The binder covers a surface of helices, strands and loops where greasy side chains lie among charged ones. It belongs to a LytR/AlgR family response regulator transcription factor from Brochothrix thermosphacta, possibly just one domain of it. Every structure here is predicted, and every verdict on binding is computed from those structures rather than measured.

The target: MKVAICDDDPALAEHVNDLIVQYDSTLFETFTYYGSKKLIQQIDTEKFDCYILDIEMDTINGVELATLIRKKGILAPIVFLTSYKEYMEAVFQVQTFDYLLKPLDKNRFFQVLDRLKLYLDKVEDTFIFSINKNKFKLEMSDIVYFEKDKRQVIIHSLSEKYRVYI

The starting binder, a 66-residue minibinder with three helices: MRVEDMSLEEMKLVLYFLMPRGFYSPEDEEAVSLARASQFYLFEGRPKEGAEALARLIERIARARQ

Folding the sequences together gives this model.
Amino acid sequence: MKVAICDDDPALAEHVNDLIVQYDSTLFETFTYYGSKKLIQQIDTEKFDCYILDIEMDTINGVELATLIRKKGILAPIVFLTSYKEYMEAVFQVQTFDYLLKPLDKNRFFQVLDRLKLYLDKVEDTFIFSINKNKFKLEMSDIVYFEKDKRQVIIHSLSEKYRVYI
Amino acid sequence: MRVEDMSLEEMKLVLYFLMPRGFYSPEDEEAVSLARASQFYLFEGRPKEGAEALARLIERIARARQ
């Protein structure tokens, strides 16, 4: 799985890379960009399975970069790293996979990688045949409709139904 | 399983699947507000508040389909 890391601070970009390697030395192939411009130059020719973006970058910040990625029709997961909480509203509009504060906590980052692995494996391996191991990890292409039953919502898929209590 | 019985990471995944799939109209201000609130609380590591907003979003989606 190919991961783009974009942070104009090389030490921070290398730290993220080191954590990914520490998580699994073979699962992810990382590509490090020390600014948004170089990634933009390759956006049409290089396919990434995930983008890990710092927000605070010169010229084009990470939210603007994520907006450009979505405008190109790229639906890959985007994870933001930032020192500031105030960008939380802005990232809603770009379908954000997660939003992490610096300094990056190793355990929380590994949880994001666990969820990313689960998401990407399900899309690749199980798109047609499998339902997530947990009832709330759905293959969205299979959802047909929602039904309310008293204090429950029933999610109907092509092959199964799931109950969510409310 | 209740939404509030899901882990923080599970709730984040459910919300991520719901937001871009057209399960609610972008013109449905209440649904959009619930999705925003759910994302805010979940990214803040506040699973109880996030679960409440997510459950209300799912309920609203279900009622719109009846």

Each trial mutates the working design, the best binder so far.

## Trial 1

Should R2->Y with M6->I bind worse than the starting design? Yes, far worse, by prediction. In the binder's opening loop, R2 rests on target Y165, while M6 has no steady partner. The variant cannot be docked with confidence, a larger effect than these sparse contacts explain.

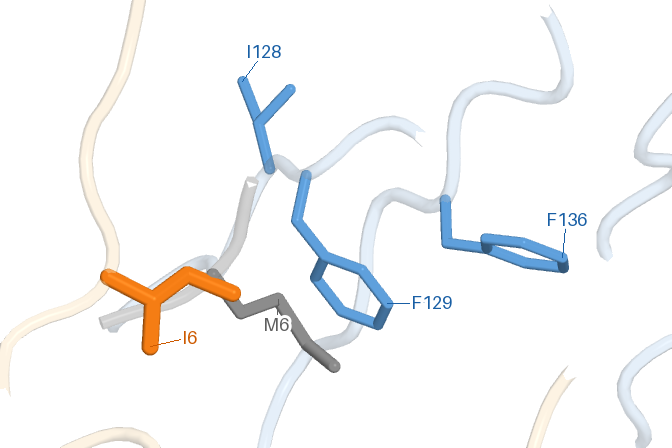
M6->I near target I128, F129 and F136, with the old side chain gray, the new one orange and target residues blue. Only one of the repeated predictions is pictured each time, with dashes for its possible hydrogen bonds; the text goes by what most predictions agree on, which may be fewer bonds.

## Trial 2

Is it true that P20->F with Y24->F binds more poorly? Yes, predicted binding is weaker. In helix 1, P20 touches target Q95; the bulkier phenylalanine also reaches R70 and L75, but binder Y16 loses its own contact with Q95. Loop position 24 makes no lasting contact either way.

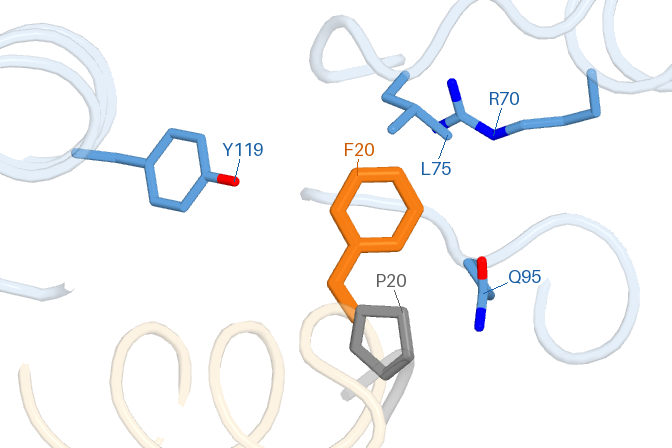
P20->F with target R70, L75, Q95 and Y119.

## Trial 3

P20->A with A55->R: good idea or bad? Neither, as modelled binding holds steady. The small alanine only grazes target Q95 and Y119, and arginine in helix 3 gives up A55's contact with target I166. The binder shifts, losing target Y165 while its Y16 gains target P77, so the changes may offset each other. The starting design stays.

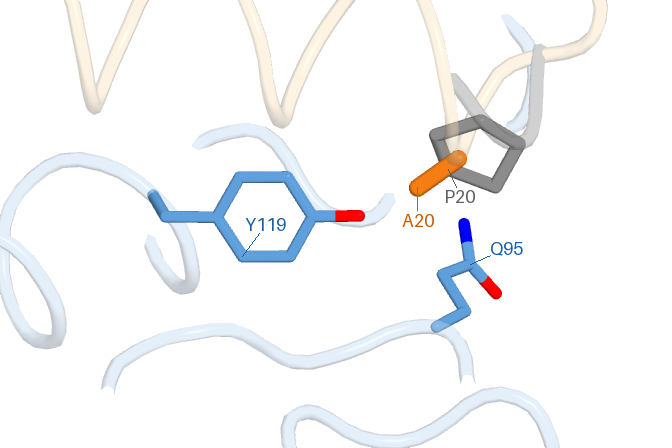
P20->A with target Q95 and Y119, the old binder laid onto the new pose.

## Trial 4

Would Y16->L with A55->G weaken binding? Yes, greatly, in the prediction. Y16, in helix 1, lies against target Q95, T96, F97 and Y119, and A55 against I166. No reliable complex emerges. Leucine lacks the broad, flat ring and glycine tends to loosen helices, so either could be responsible.

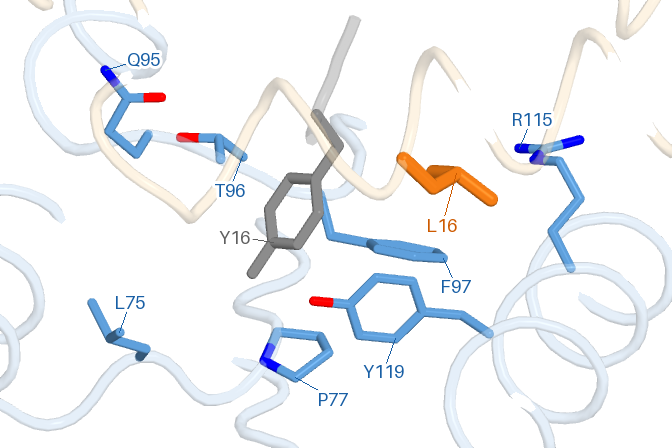
Y16->L with target Q95, T96, F97, Y119 and their neighbours.

## Trial 5

Does E9->N with P20->T hold the target less well? Yes, it is expected to bind far worse. E9, in helix 1, forms a salt bridge with target R115, though it also sits near the like-charged D98. Asparagine offers R115 only a neutral hydrogen bond, which may hold less firmly. Threonine keeps target Q95, but binder K12, Y16 and M19 each lose some packing.

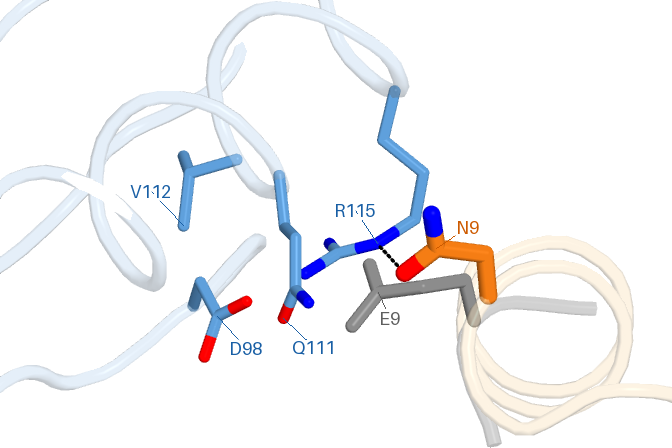
E9->N with target D98, Q111, V112 and R115.

## Trial 6

Is Y16->R with F43->Y a good move? No, computed binding drops sharply, and the binder's placement becomes uncertain. F43, in helix 2, nestles among target M88, T96, F97, D98 and Y99, sharing T96 and F97 with binder Y16. A new charge or an extra hydroxyl could disturb this shared packing.

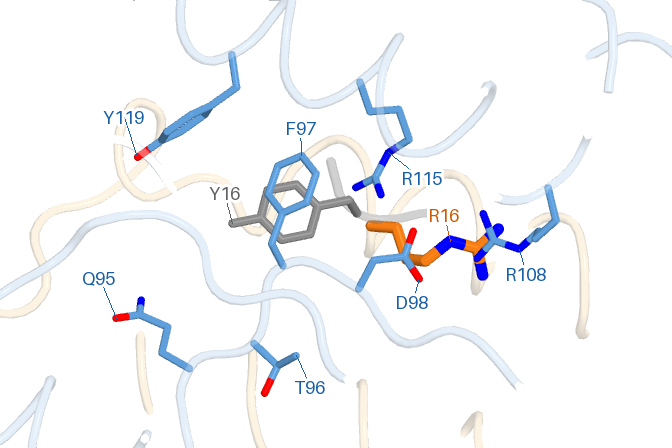
Y16->R with target T96, F97, R115, Y119 and their neighbours.

## Trial 7

Should P20->F with R21->G bind worse than the working design? Yes, far worse in the model, which finds no convincing fit. P20 touches target Q95, and R21 only brushes M140. Both trials with F20 fare poorly, hinting that the ring is too bulky, though glycine may also fray the end of helix 1.

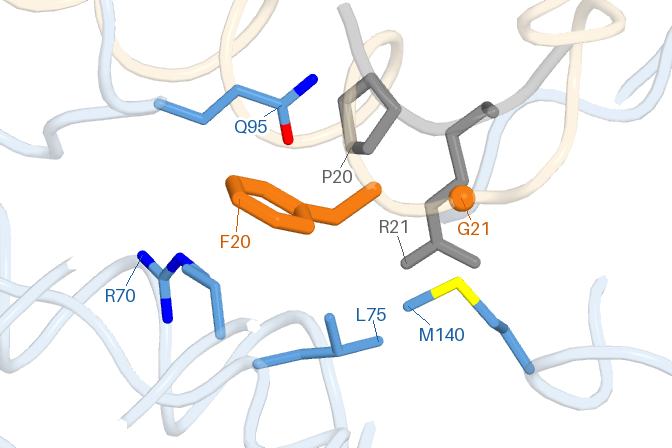
P20->F and R21->G with target R70, L75, Q95 and M140.

## Trial 8

Is binding poorer with E9->Y and F23->R? Yes, the predicted loss is large. Tyrosine cannot reproduce E9's salt bridge to target R115. Arginine puts a charge where F23, in the loop after helix 1, meets the greasy target residues M140, I143 and F146. Either might explain why no dependable pose appears.

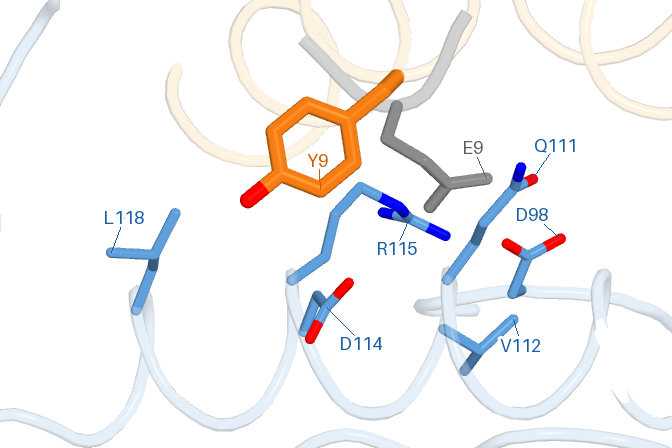
E9->Y with target D98, Q111, R115 and their neighbours.

## Trial 9

M1->Y with R36->F: help or harm? Harm, with modelled binding falling steeply and no trustworthy complex. M1 hydrogen-bonds to target Y165 backbone to backbone, which tyrosine could in principle still do. R36, in helix 2, lies on target F92 and pairs with E89, a salt bridge phenylalanine cannot make. The two effects cannot be separated.

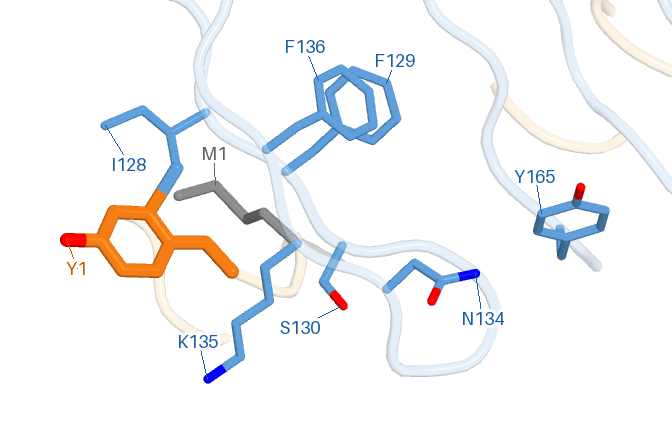
M1->Y with target F129, S130, Y165 and their neighbours.

## Trial 10

Would F17->R with M19->Q bind worse? No, it is predicted to bind better, and it becomes the working design. In helix 1, R17 keeps F17's contacts with target Y119 and M140 and adds a salt bridge to D125. Arginine plausibly suits this spot because its long stem packs while its tip pairs with the acid. Q19 leaves M19's partner, target F92, and just skims Q95. Binder M1 and R2 release target Y165, and neither mutation can be credited alone.

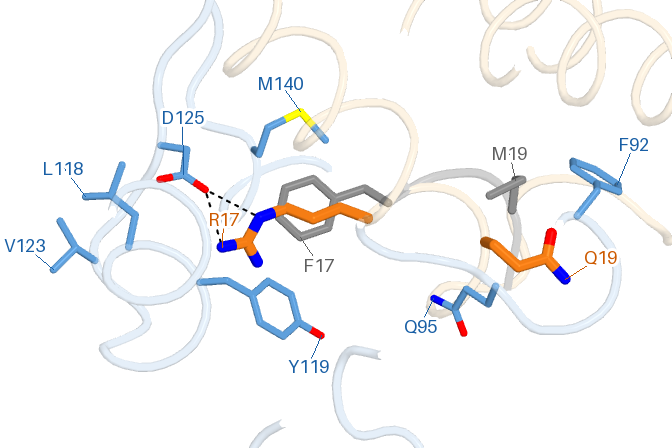
F17->R and M19->Q with target F92, Q95, Y119, D125, M140 and their neighbours.

## Trial 11

Is it true that Y16->F with F40->I loosens the hold? No, expected binding is comparable. F16 retains target Q95, T96, F97 and Y119, adding P77 and a backbone hydrogen bond to Q95, so the ring seems to matter more than the hydroxyl. In helix 2, I40 keeps F40's contact with target M88 and adds E89. The pair is not adopted.

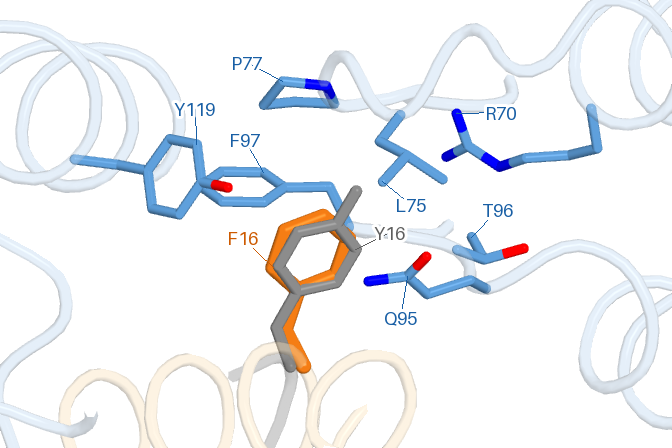
Y16->F with target P77, Q95, T96, F97, Y119 and their neighbours.

## Trial 12

D5->L with Y16->N: good idea or bad? Bad, since predicted affinity drops. Loop position 5 goes from no steady contact to grazing target S130. N16 hydrogen-bonds to target R115 and the F97 backbone and still touches Y119, but leaves Q95 and T96. The binder shifts, and its F23 loses target I143 and F146. Small polar groups appear to replace the ring poorly.

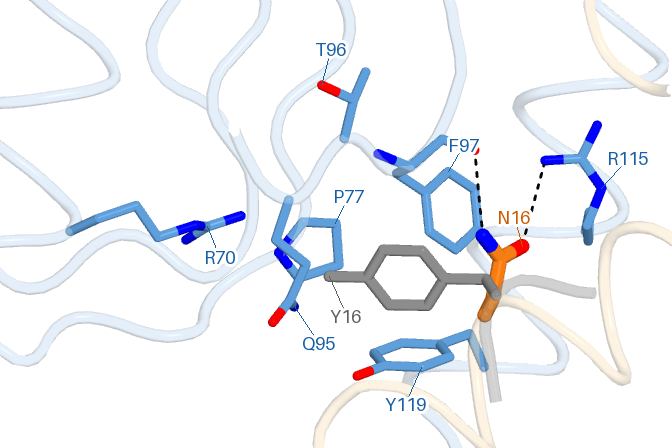
Y16->N with target Q95, T96, F97, R115, Y119 and their neighbours.

## Trial 13

Should M1->Q with K12->M bind worse than the working design? Yes, far worse by computation, with no settled placement. M1 now only skims the target around F129 and S130. K12, in helix 1, packs against target R115, despite their like charges, and forms a salt bridge with D98. Losing that bridge to neutral methionine is a plausible but untested cause.

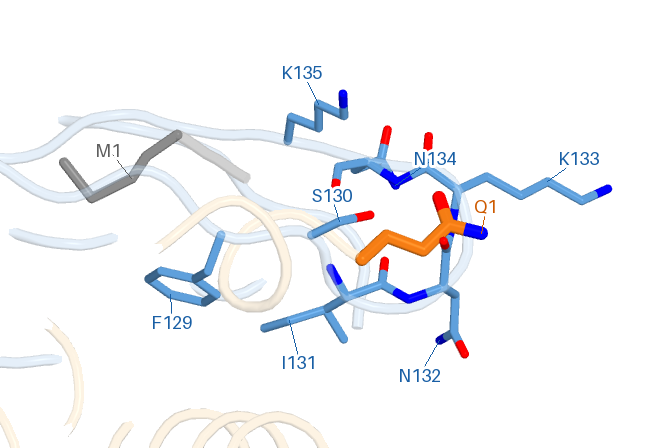
M1->Q with target residues F129 through K135, the variant laid onto the earlier design's pose.

## Trial 14

Does P20->I with F40->I bind more poorly? No, it binds more strongly in the model, and both mutations are carried forward. I20 keeps target Q95 and adds L75, a natural partner for a medium-sized greasy side chain. I40 trades target M88 for E89. The binder shifts so that its V3, E10 and V14 meet target I131, F127 and L138 respectively, while its R36 loses the salt bridge to target E89. I40 brought no gain alongside F16, which hints at a role for I20 without isolating it.

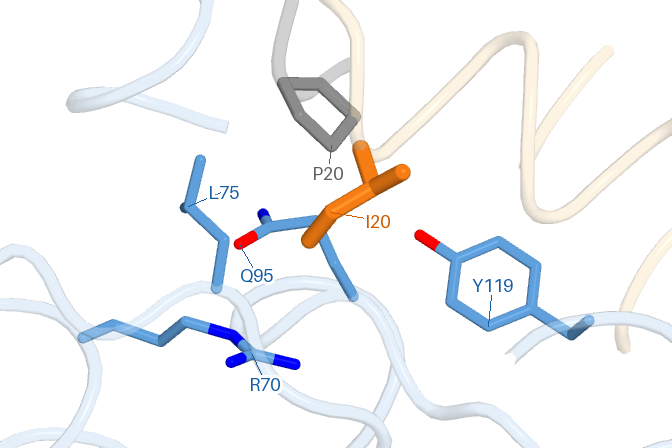
P20->I with target R70, L75, Q95 and Y119.

## Trial 15

Is M6->L with Y16->F worthwhile? Not really, as predicted binding holds steady and the working design stays. Y16 now hydrogen-bonds to the backbone of target L75. F16 loses that bond but keeps P77, T96, F97 and Y119 and adds Q95. Loop position 6 merely brushes the target, at F127 before and I128 after. The pose moves, taking binder V3 off target F129 and I131.

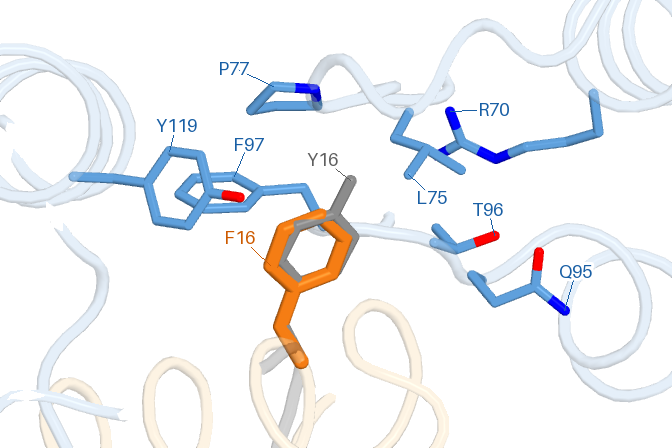
Y16->F with target L75, P77, Q95, F97, Y119 and their neighbours.

## Trial 16

Would L8->E with Y16->F bind worse? No, about the same is expected, and neither is kept. Position 8, in helix 1, has no steady target contact before or after. F16 again exchanges the hydrogen bond to target L75 for packing on Q95, with another shift in pose. The hydroxyl again looks dispensable.

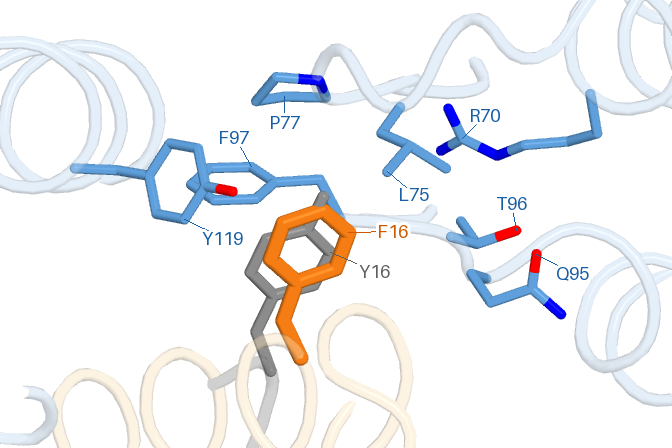
Y16->F with target R70, L75, Q95, T96, Y119 and their neighbours.

## Trial 17

Is it true that E4->K with R21->K weakens binding? No, computed binding is comparable, so the working design stands. Loop position 4 stays clear of the target. R21 now forms a salt bridge with target D142 and a hydrogen bond to the M140 backbone, whereas lysine only grazes S141. The binder shifts, and its L18, F23 and I58 gain target F146, perhaps compensating.

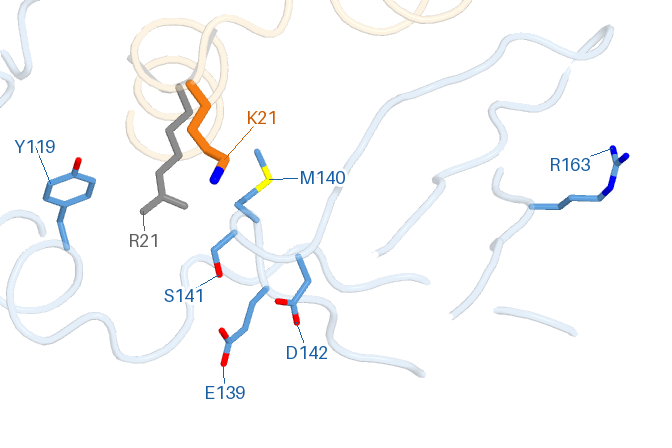
R21->K with target M140, S141, D142 and their neighbours.

## What the target wants

The best design comes from trial 14 and carries F17->R, M19->Q, P20->I and F40->I. It is predicted to bind far better than the start, with a confidently modelled interface.

Its sequence: MRVEDMSLEEMKLVLYRLQIRGFYSPEDEEAVSLARASQIYLFEGRPKEGAEALARLIERIARARQ

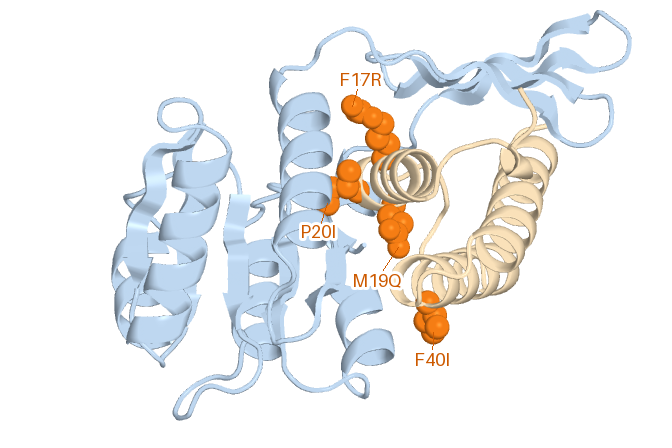
The whole final complex, target pale blue and binder pale orange, with side chains that differ from the start as orange spheres.

The predictions favor an aromatic ring at binder position 16, tyrosine or phenylalanine, against target P77, T96, F97 and Y119. They favor keeping F43 beside it, against target M88 and T96 through Y99, and keeping E9 and K12 paired with target R115 and D98. The best design also has arginine at 17, now packing on target Y119 and L138 without the D125 salt bridge, and isoleucine at 20, against target L75 and Q95.

Further packing comes from binder V32, A35, R36 and Q39 around target F92, and F23 near target V144 and H156. Binder V3, V14 and I58 supply greasy side chains to the target's strands between F127 and L138, though these contacts vary with the pose.

The predictions disfavor variants that remove the ring at 16, neutralize 9 or 12, put phenylalanine or threonine at 20, charge 23 or take the charge from 36. Since every trial changes two residues, these cautions remain inferences about any single position.